The target is an HTH araC/xylS-type domain-containing protein: MCHPAWGRALAAAQRLSDLARLRRVRDRIDREYARPLDVEALARGAGMSAGHLGRRFGLAYGRSPYAYLTARRVQRATVLLHRGDLSVAEVRRAVGCPSPGVFTARFTELVGMPPDAYRRRAAAGPWGRDLARDGRGAG

The starting binder is a nanobody, numbered sequentially along its chain: QLQLVESGGGLVQAGGSMRLSCAASGSFFVIRMGWHRQAPGKQRELVAAIIADRTYYDDSVKGRFTISRDNTKNTVYLQMNSLKVEDTAVYYCARRVLSGGLRDYWGQGTQVTVSS

Here is the predicted structure of the unmutated complex.
């Protein structure tokens, strides 16, 4: 007869192993977002199907691996655009986005303005207009 | 949800020093971190900010204040030296993050009072 405490211990150990695998996927995305990353390859490296990885990663980190990668690339793009020494095209390439159309769409969706508009706004000042005082960016 | 908790405020004599801290809960894609202040009867104004590896200061605090961060503690600091009575204000930390869109988070504010 199986003891219930043994079943709970095994389940806990499996959850810890899964969290470690998910952490490695997140860490790989954080290191390599600018390189071509394939969600299928990330899933294989974690020993999961792409669907299973998506669910588990979403529970752990609040978004799918692809959404996490996209957000990381866009976040890095905003940082580079604030520096002001790279064009939009150079920033796009630096964060690993091969398609100008896709980059503009993802950036606009997540940031609320196109990359060139964001760059111009960043050039107007290091903080830009205060977000609450911009009038256009207040939600 | 991101929470920002400021600490380190209080009463200090003119010429003195004080360090403000702003700890954040949670892991977020941070774009900008900064400190604002609001003196009695005045509008809230930007004091210092970190964007990427660059720091920015209002002219009134350059040379006296230093903004820095400790990523391991998810904390940003404002070191305030050579304090003047004019620095008396409520100081607010703020962060702009990418979390399903651009989001701005503000701390509750901490009072800094500089006595002559």
């Amino acid at each position: 007869m199986c003891h219930p405490a043994w079943g709970r211990a095994l389940a806990a150990a499996q959850r810890l192993s899964d969290l470690a695998r998910l952490r490695r996927v997140r860490d790989r995305i954080d290191r390599e977002y600018a390189r071509p990353l394939d969600v299928e390859a990330l899933a294989r490296g974690a020993g999961m199907s792409a669907g299973h990885l998506g669910r588990r990663f979403g529970l752990a980190y609040g978004r799918s691996p692809y959404a996490y990668l996209t957000a990381r690339r866009v976040q890095r793009a905003t940082v580079l655009l604030h520096r002001g020494d790279l064009s939009v095209a150079e920033v796009r390439r630096a964060v690993g986005c091969p398609s100008p159309g896709v980059f503009t769409a993802r950036f606009t969706e997540l940031v609320g303005m196109p990359p060139d508009a964001y760059r111009r706004r960043a050039a107007a000042g290091p903080w830009g207009r205060d977000l609450a005082r911009d009038g256009r960016g207040a939600g | 949800q991101l929470q920002l908790v400021e600490s380190g405020g209080g009463l200090v004599q003119a010429g003195g020093s004080m360090r403000l801290s702003c700890a954040a809960s949670g892991s977020f894609f941070v774009i900008r971190m900064g400190w604002h202040r609001q003196a009695p009867g005045k509008q809230r104004e930007l004091v210092a900010a970190i964007i990427a590896d660059r720091t920015y200061y209002d002219d009134s605090v350059k040379g006296r204040f230093t903004i820095s961060r400790d990523n391991t503690k998810n904390t940003v600091y404002l070191q305030m030296n050579s304090l003047k009575v004019e620095d008396t204000a409520v100081y607010y930390c703020a962060r702009r993050v990418l979390s399903g869109g651009l989001r701005d988070y503000w701390g509750q504010g901490t009072q800094v009072t500089v006595s002559s």

All structures and outcomes described here come from model predictions, not from experiments.

## Variant 1: positions 32 and 102

Modeling suggests that, on changing Arg32 to Asn and Leu102 to Ile, the binder loses much of its affinity. In the starting design, which serves as the template, Arg32 in CDR1 rests against the target's Trp127. Leu102 in CDR3 touches target Val111 and forms a backbone hydrogen bond with neighboring Leu110. The variant cannot be placed reliably on the target, and this pairing alone cannot show which edit is responsible.

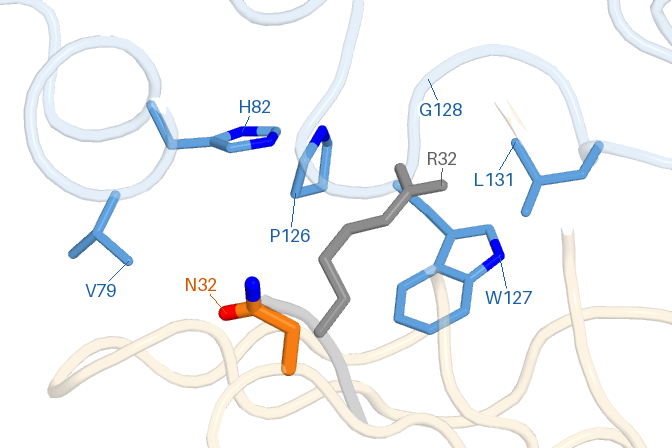
Arg32 (gray) to Asn (orange), overlaid on the template's pose, with target residues including His82 and Trp127 in blue. Only one of the repeated predictions is pictured each time, with dashes for its possible hydrogen bonds; the text goes by what most predictions agree on, which may be fewer bonds.

## Variant 2: position 102

Leu102 to Ile alone likely disfavors complex formation. Leucine's contacts with target Leu110 and Val111 give way to an uncertain binding mode. Isoleucine branches closer to the backbone, which may disturb the main-chain hydrogen bond. The loss is smaller than with both edits, suggesting that Asn32 carries a cost of its own. Leu102 stays.

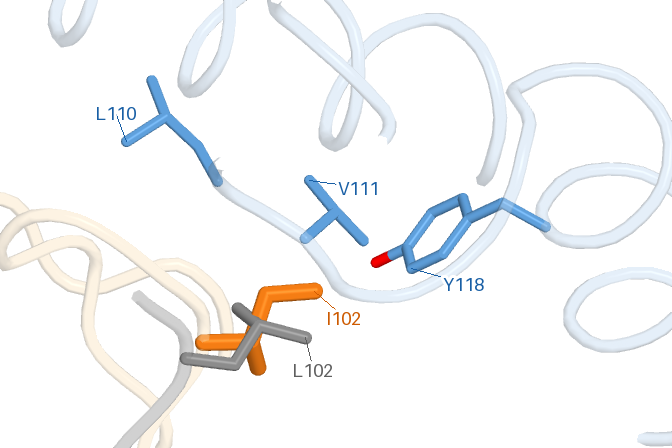
Leu102 to Ile, overlaid on the template's pose beside target Leu110, Val111 and Tyr118.

## Variant 3: position 29

Phe29 to Tyr is likely a major setback. In the template, this CDR1 ring lies against Tyr68, Ala71, Arg72 and Gln75 on a helical stretch of the target. With tyrosine, no dependable pose emerges. The added hydroxyl may lack either room or a hydrogen-bond partner, and the template keeps its phenylalanine.

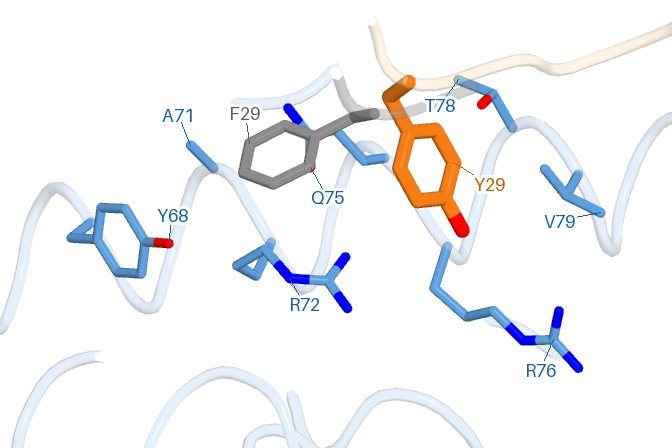
Phe29 to Tyr, with target residues including Tyr68, Ala71, Arg72 and Gln75.

## Variant 4: positions 34 and 51

The predicted effect of Gly34 to Leu with Ile51 to Phe is much weaker binding. Gly34 in CDR1 has no consistent target contact, while Ile51 in CDR2 fits against the target's His82, Pro126 and Trp127. Both edits add bulk, so crowding is plausible, but the variant's placement is too uncertain to confirm it. Neither is kept.

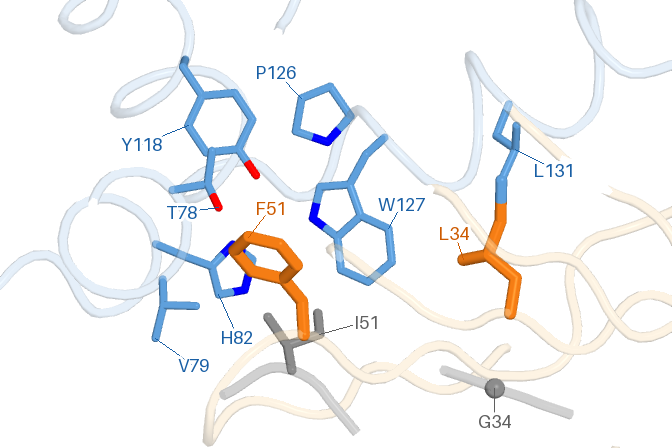
Gly34 to Leu and Ile51 to Phe, with target residues including His82, Pro126 and Trp127.

## Variant 5: positions 54 and 101

Between the template and the variant carrying Arg54 to Asp and Gly101 to Arg, the better predicted binder is the variant. Arg54 in CDR2 hydrogen-bonds to the backbone of target His82 and Arg83, whereas Asp54 forms a salt bridge with Arg83, replacing a like charge with an opposite one. In CDR3, Arg101 leans on target Leu110, which glycine only grazes. The pose shifts, and binder Ile51 gains contact with target Val79. Either edit could contribute, and both enter the new template.

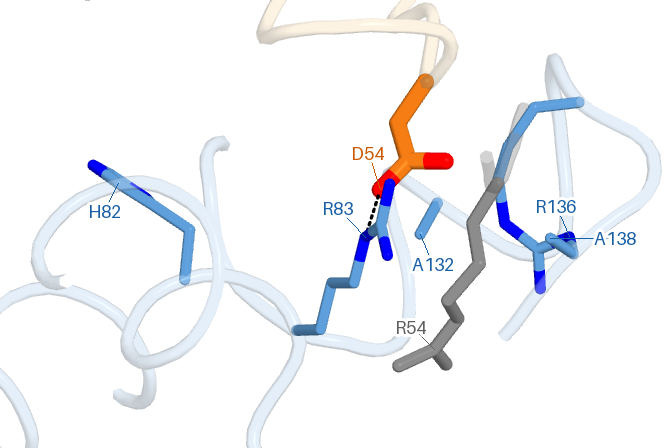
Arg54 to Asp, with target residues including His82, Arg83 and Arg136.

## Variant 6: positions 29 and 102

For Phe29 to Ile with Leu102 to Lys, predicted binding shows a large loss relative to the template. The edits remove the ring that meets the target helix around Ala71 and put a charge where leucine meets target Val111. Either could spoil nonpolar packing, although there is no trustworthy pose to check. The template is unchanged.

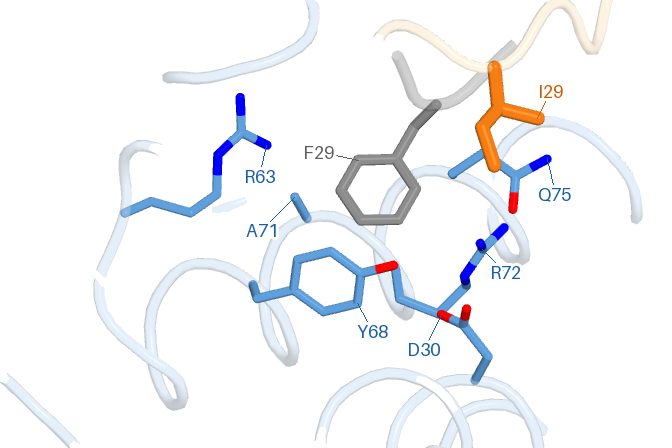
Phe29 to Ile, overlaid on the template's pose near target Tyr68, Ala71, Arg72 and Gln75.

## Variant 7: positions 49 and 56

Modeling suggests that changing Ala49 to Trp and Tyr56 to Ser, both in CDR2, costs the binder affinity. Ala49 sits against target Trp127, but the much larger Trp49 only brushes target Pro126. Ser56 loses the tyrosine's contact with that proline.

The binder shifts, bringing its His36 and Ala94 onto Trp127 while its Ile31 and Ile51 lose contact with target Gln75 and Val79, respectively. The new packing apparently fails to make up for the old, and both edits are dropped.

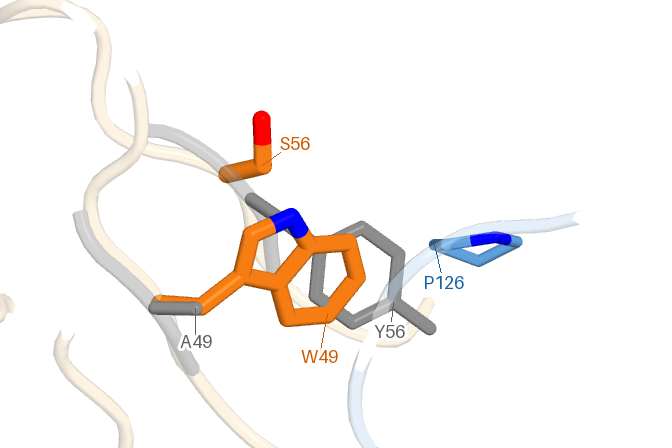
Ala49 to Trp and Tyr56 to Ser near target Pro126, with the template overlaid on the variant's pose.

## Variant 8: position 54

Asp54 to Thr likely disfavors complex formation strongly. The salt bridge to target Arg83 disappears, and the neutral threonine finds no lasting contact in its place. Because this edit comes alone, it is good evidence that the aspartate matters, probably through its negative charge. Asp54 stays.

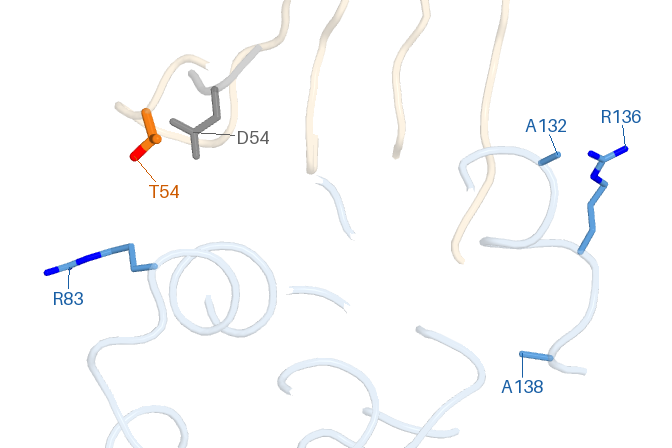
Asp54 to Thr, with target Arg83, Ala132, Arg136 and Ala138.

## Variant 9: positions 29 and 49

Phe29 to Asp with Ala49 to Tyr is likely a severe setback. A small charged group replaces the ring on the target helix, and a bulky ring replaces the methyl group beside target Trp127. No convincing complex is predicted, so lost packing and crowding are only possible explanations. Neither edit is carried forward.

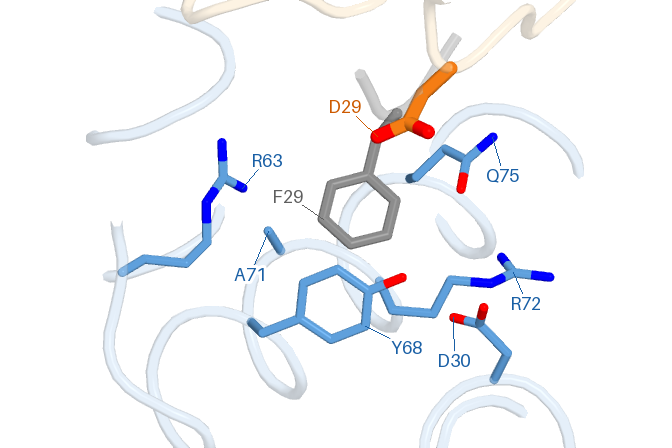
Phe29 to Asp, with target residues including Arg63, Tyr68 and Arg72.

## Variant 10: positions 29 and 55

The expected effect of Phe29 to His with Thr55 to Gly is far weaker binding. Histidine is smaller and more polar than phenylalanine and may cover the target's Tyr68 and Ala71 less well. Thr55 has no stable target contact, but glycine there could loosen CDR2. The variant's pose is unresolved, the two effects cannot be separated, and the template stands.

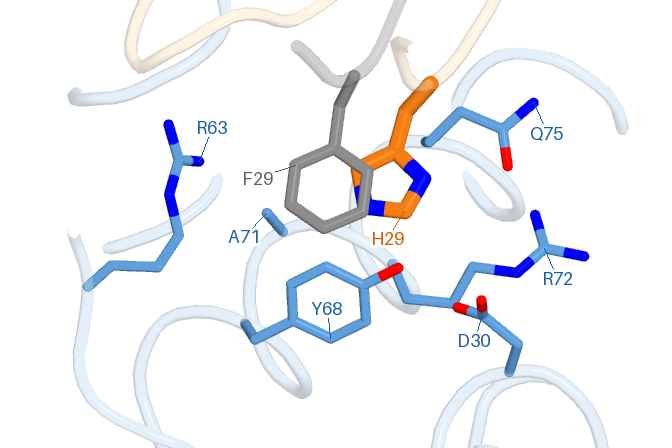
Phe29 to His, with target residues including Tyr68, Ala71 and Gln75.

## Variant 11: position 32

Of the template and the Arg32 to Glu variant, the variant is predicted to bind better. Arginine simply rests on target Trp127. Glutamate keeps that contact, hydrogen-bonds to the Trp127 backbone, and both touches and hydrogen-bonds to target His82. This site seems to suit a side chain that can accept hydrogen bonds.

The pose also adjusts, so that binder Phe29 reaches target Arg63, and the framework's His36 and Leu46 reach target Trp127 and Arg129, respectively. Glu32 joins the template.

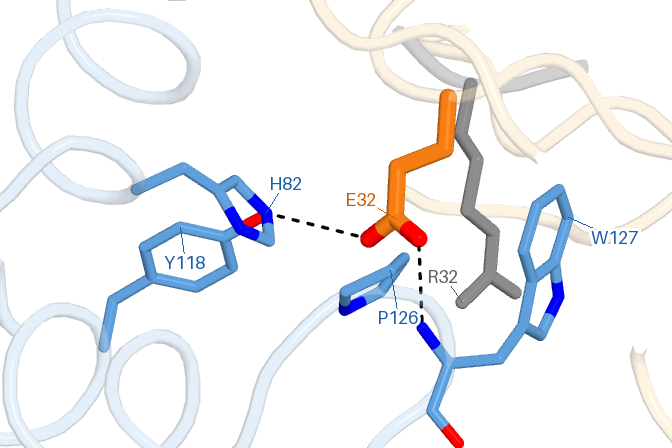
Arg32 to Glu, with target His82, Tyr118, Pro126 and Trp127.

## Variant 12: position 52

For Ala52 to Gly, computed binding shows a large gain over the template. Local contacts explain little: alanine skims target Arg76 and Val79, and glycine skims only Val79. Elsewhere, however, binder Tyr57 gains a backbone-to-backbone hydrogen bond with target Ala132, and binder Leu98 meets target Val111. Removing the methyl group, or freeing the backbone, may let CDR2 settle into a better fit. This variant becomes the template.

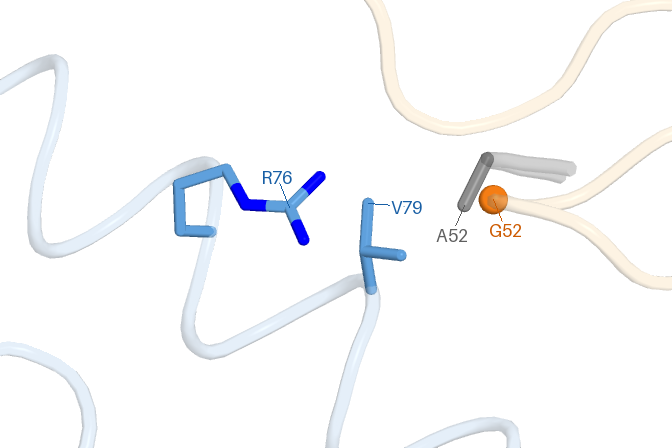
Ala52 to Gly, with target Arg76 and Val79.

## Variant 13: position 100

Modeling suggests that Gly100 to Pro sharply lowers affinity. Either residue makes only glancing contact with target Glu109 and Leu110, and the losses appear elsewhere. Binder Glu32 no longer packs against target His82, and the newly gained contacts of Tyr57 and Leu98 vanish. Proline's rigid backbone may reshape CDR3 enough to unsettle the wider interface. Gly100 stays.

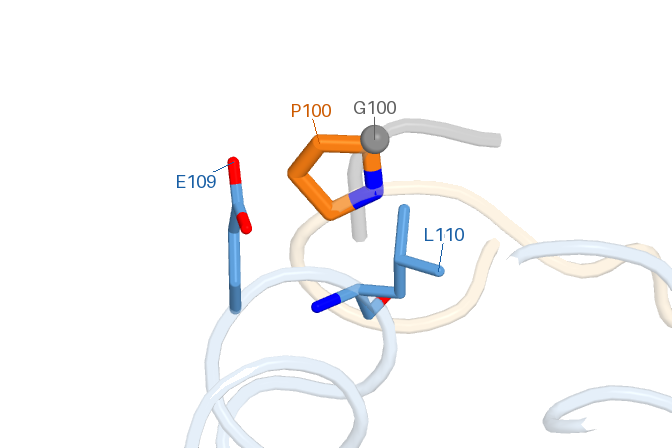
Gly100 to Pro near target Glu109 and Leu110, with the template overlaid on the variant's pose.

## Variant 14: position 57

Tyr57 to Phe likely leaves complex formation about the same. Both versions of this CDR2 residue lie against target Asp134 and hydrogen-bond to target Ala132. That bond runs between backbones, which probably explains why the hydroxyl is dispensable. With no clear gain, the template retains tyrosine.

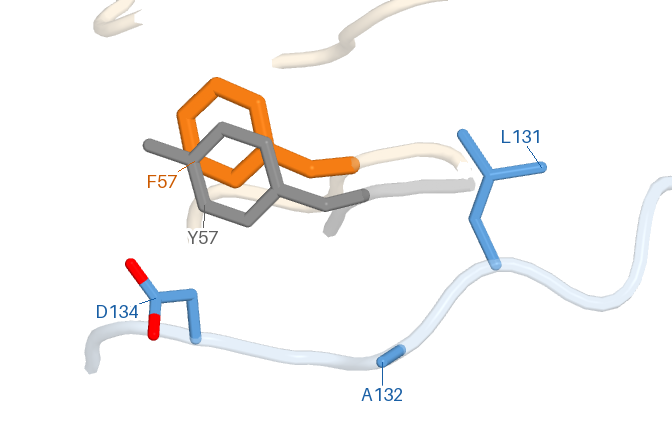
Tyr57 to Phe, with target Leu131, Ala132 and Asp134.

## Variant 15: position 29

Phe29 to Ile, this time alone, is likely a setback. Isoleucine still touches target Ala71 and Gln75 but loses Tyr68 and Arg72. Binder Glu32 and Leu98 also lose their packing against target His82 and Val74, respectively. Being hydrophobic appears insufficient here, as the flat phenyl ring spans more of the helix. Phe29 is retained.

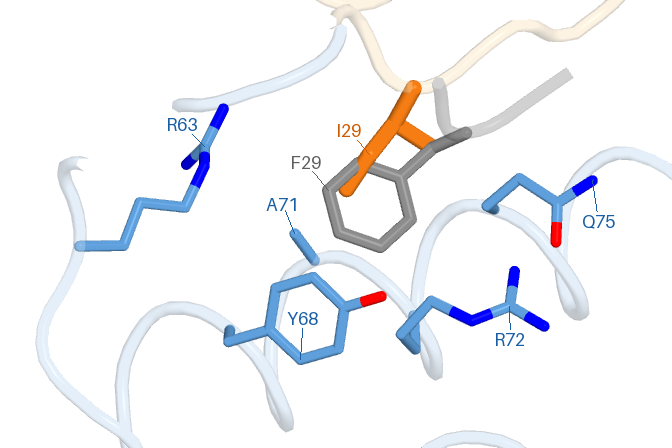
Phe29 to Ile, with target Arg63, Tyr68, Ala71, Arg72 and Gln75.

## Variant 16: positions 34 and 53

The predicted effect of Gly34 to Met with Asp53 to Tyr is that binding weakens greatly. Gly34 lightly touches target Trp127, whereas Met34 presses on target Leu131. Position 53 trades faint contact with the target's Arg136, Gly137 and Ala138 for faint contact with its Arg76.

As the pose moves, binder Glu32 loses its packing against His82 and its bond to the Trp127 backbone, and binder His36 leaves Trp127. Bulk at position 34 may displace that tryptophan, consistent with variant 4, but neither variant isolates the position. Both edits are discarded.

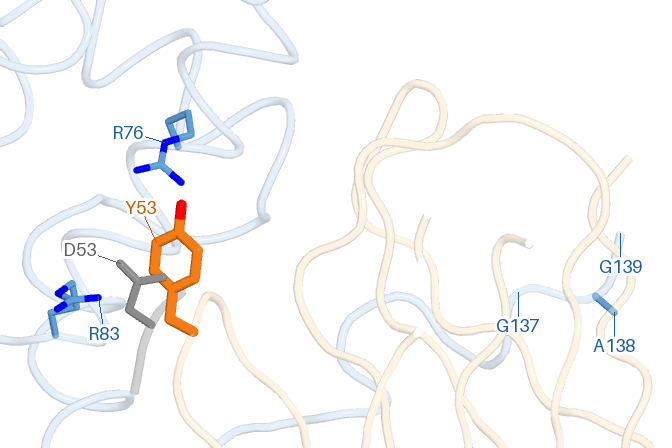
Asp53 to Tyr, with target residues including Arg76, Gly137 and Ala138.

## Variant 17: positions 32 and 58

Between the template and the variant with Glu32 to Asp and Asp58 to Glu, the better predicted binder is the template, by a wide margin. Asp32 still touches and hydrogen-bonds to target Trp127, but lacks glutamate's bond to that residue's backbone and its contact with target His82. Position 58 grazes target Leu131 either way.

Binder Leu98 also loses target Val111, and separating the like charges of binder Arg96 and target Arg121 evidently does not compensate. Aspartate's shorter reach is a plausible cause, though Glu58 cannot be excluded. Neither edit is adopted.

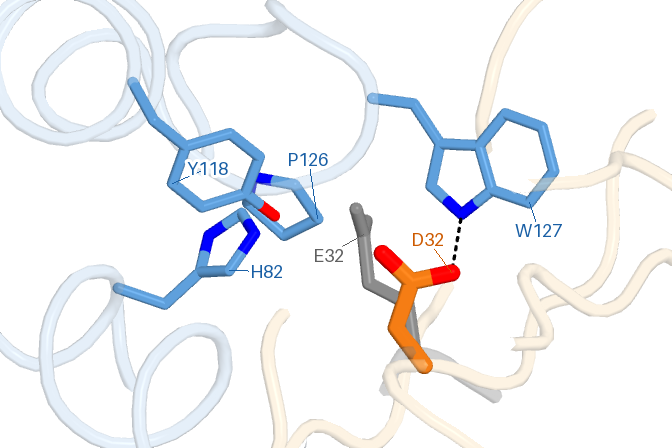
Glu32 to Asp, with target His82, Tyr118, Pro126 and Trp127.

## Variant 18: position 51

For Ile51 to Leu, modeled binding shows a loss relative to the template. Both isomers contact target Val79, His82 and Pro126. However, binder Glu32 moves its packing from His82 to Pro126, and binder Leu98 parts from target Val111. Isoleucine's branching may help seat the rest of the interface, and it stays.

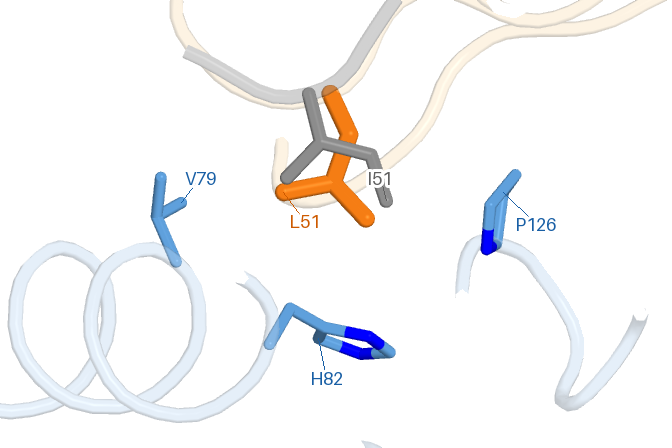
Ile51 to Leu, with target Val79, His82 and Pro126.

## What the target favors

The best design overall carries Arg32 to Glu, Ala52 to Gly, Arg54 to Asp and Gly101 to Arg. It has a confidently modeled interface and is predicted to bind far better than the starting nanobody.

Its sequence is: QLQLVESGGGLVQAGGSMRLSCAASGSFFVIEMGWHRQAPGKQRELVAAIIGDDTYYDDSVKGRFTISRDNTKNTVYLQMNSLKVEDTAVYYCARRVLSGRLRDYWGQGTQVTVSS

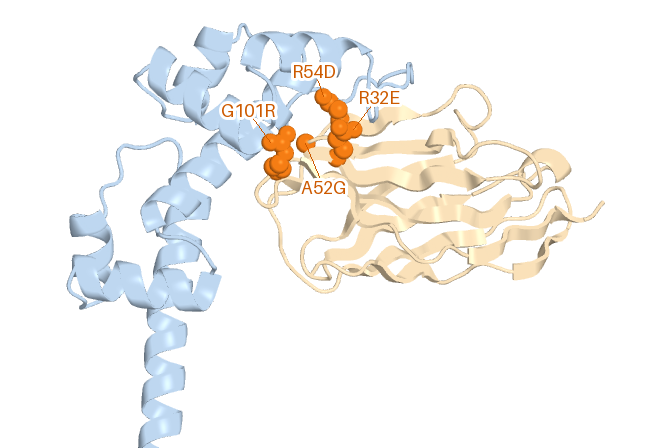
The final complex, with the target pale blue, the binder pale orange and side chains that differ from the start as orange spheres.

Along the target's helices, the predictions favor well-fitted nonpolar side chains on the binder: Phe29 across Tyr68, Ala71, Arg72 and Gln75, Ile51 against Val79 and His82, and Leu98 against Val74, Leu110 and Val111. They also favor two acidic binder residues. Glu32 is long enough to reach both His82 and the Trp127 backbone, and Asp54 forms salt bridges with Arg83 and Arg133 in the final model.

The target's Trp127 is further surrounded by binder His36, Leu46, Ala94 and Arg96. Farther along that target loop, Ala132 and Asp134 pair with the CDR2 backbone, a fit that glycine at binder position 52 appears to help. Either tyrosine or phenylalanine serves at position 57.

The predictions argue against replacing the binder's Phe29, neutralizing Asp54, putting proline at position 100, or swapping leucine and isoleucine at positions 51 and 102. Less certainly, because those edits come in pairs, they also disfavor shorter side chains at positions 32 and 56 and bulky ones at positions 34 and 49.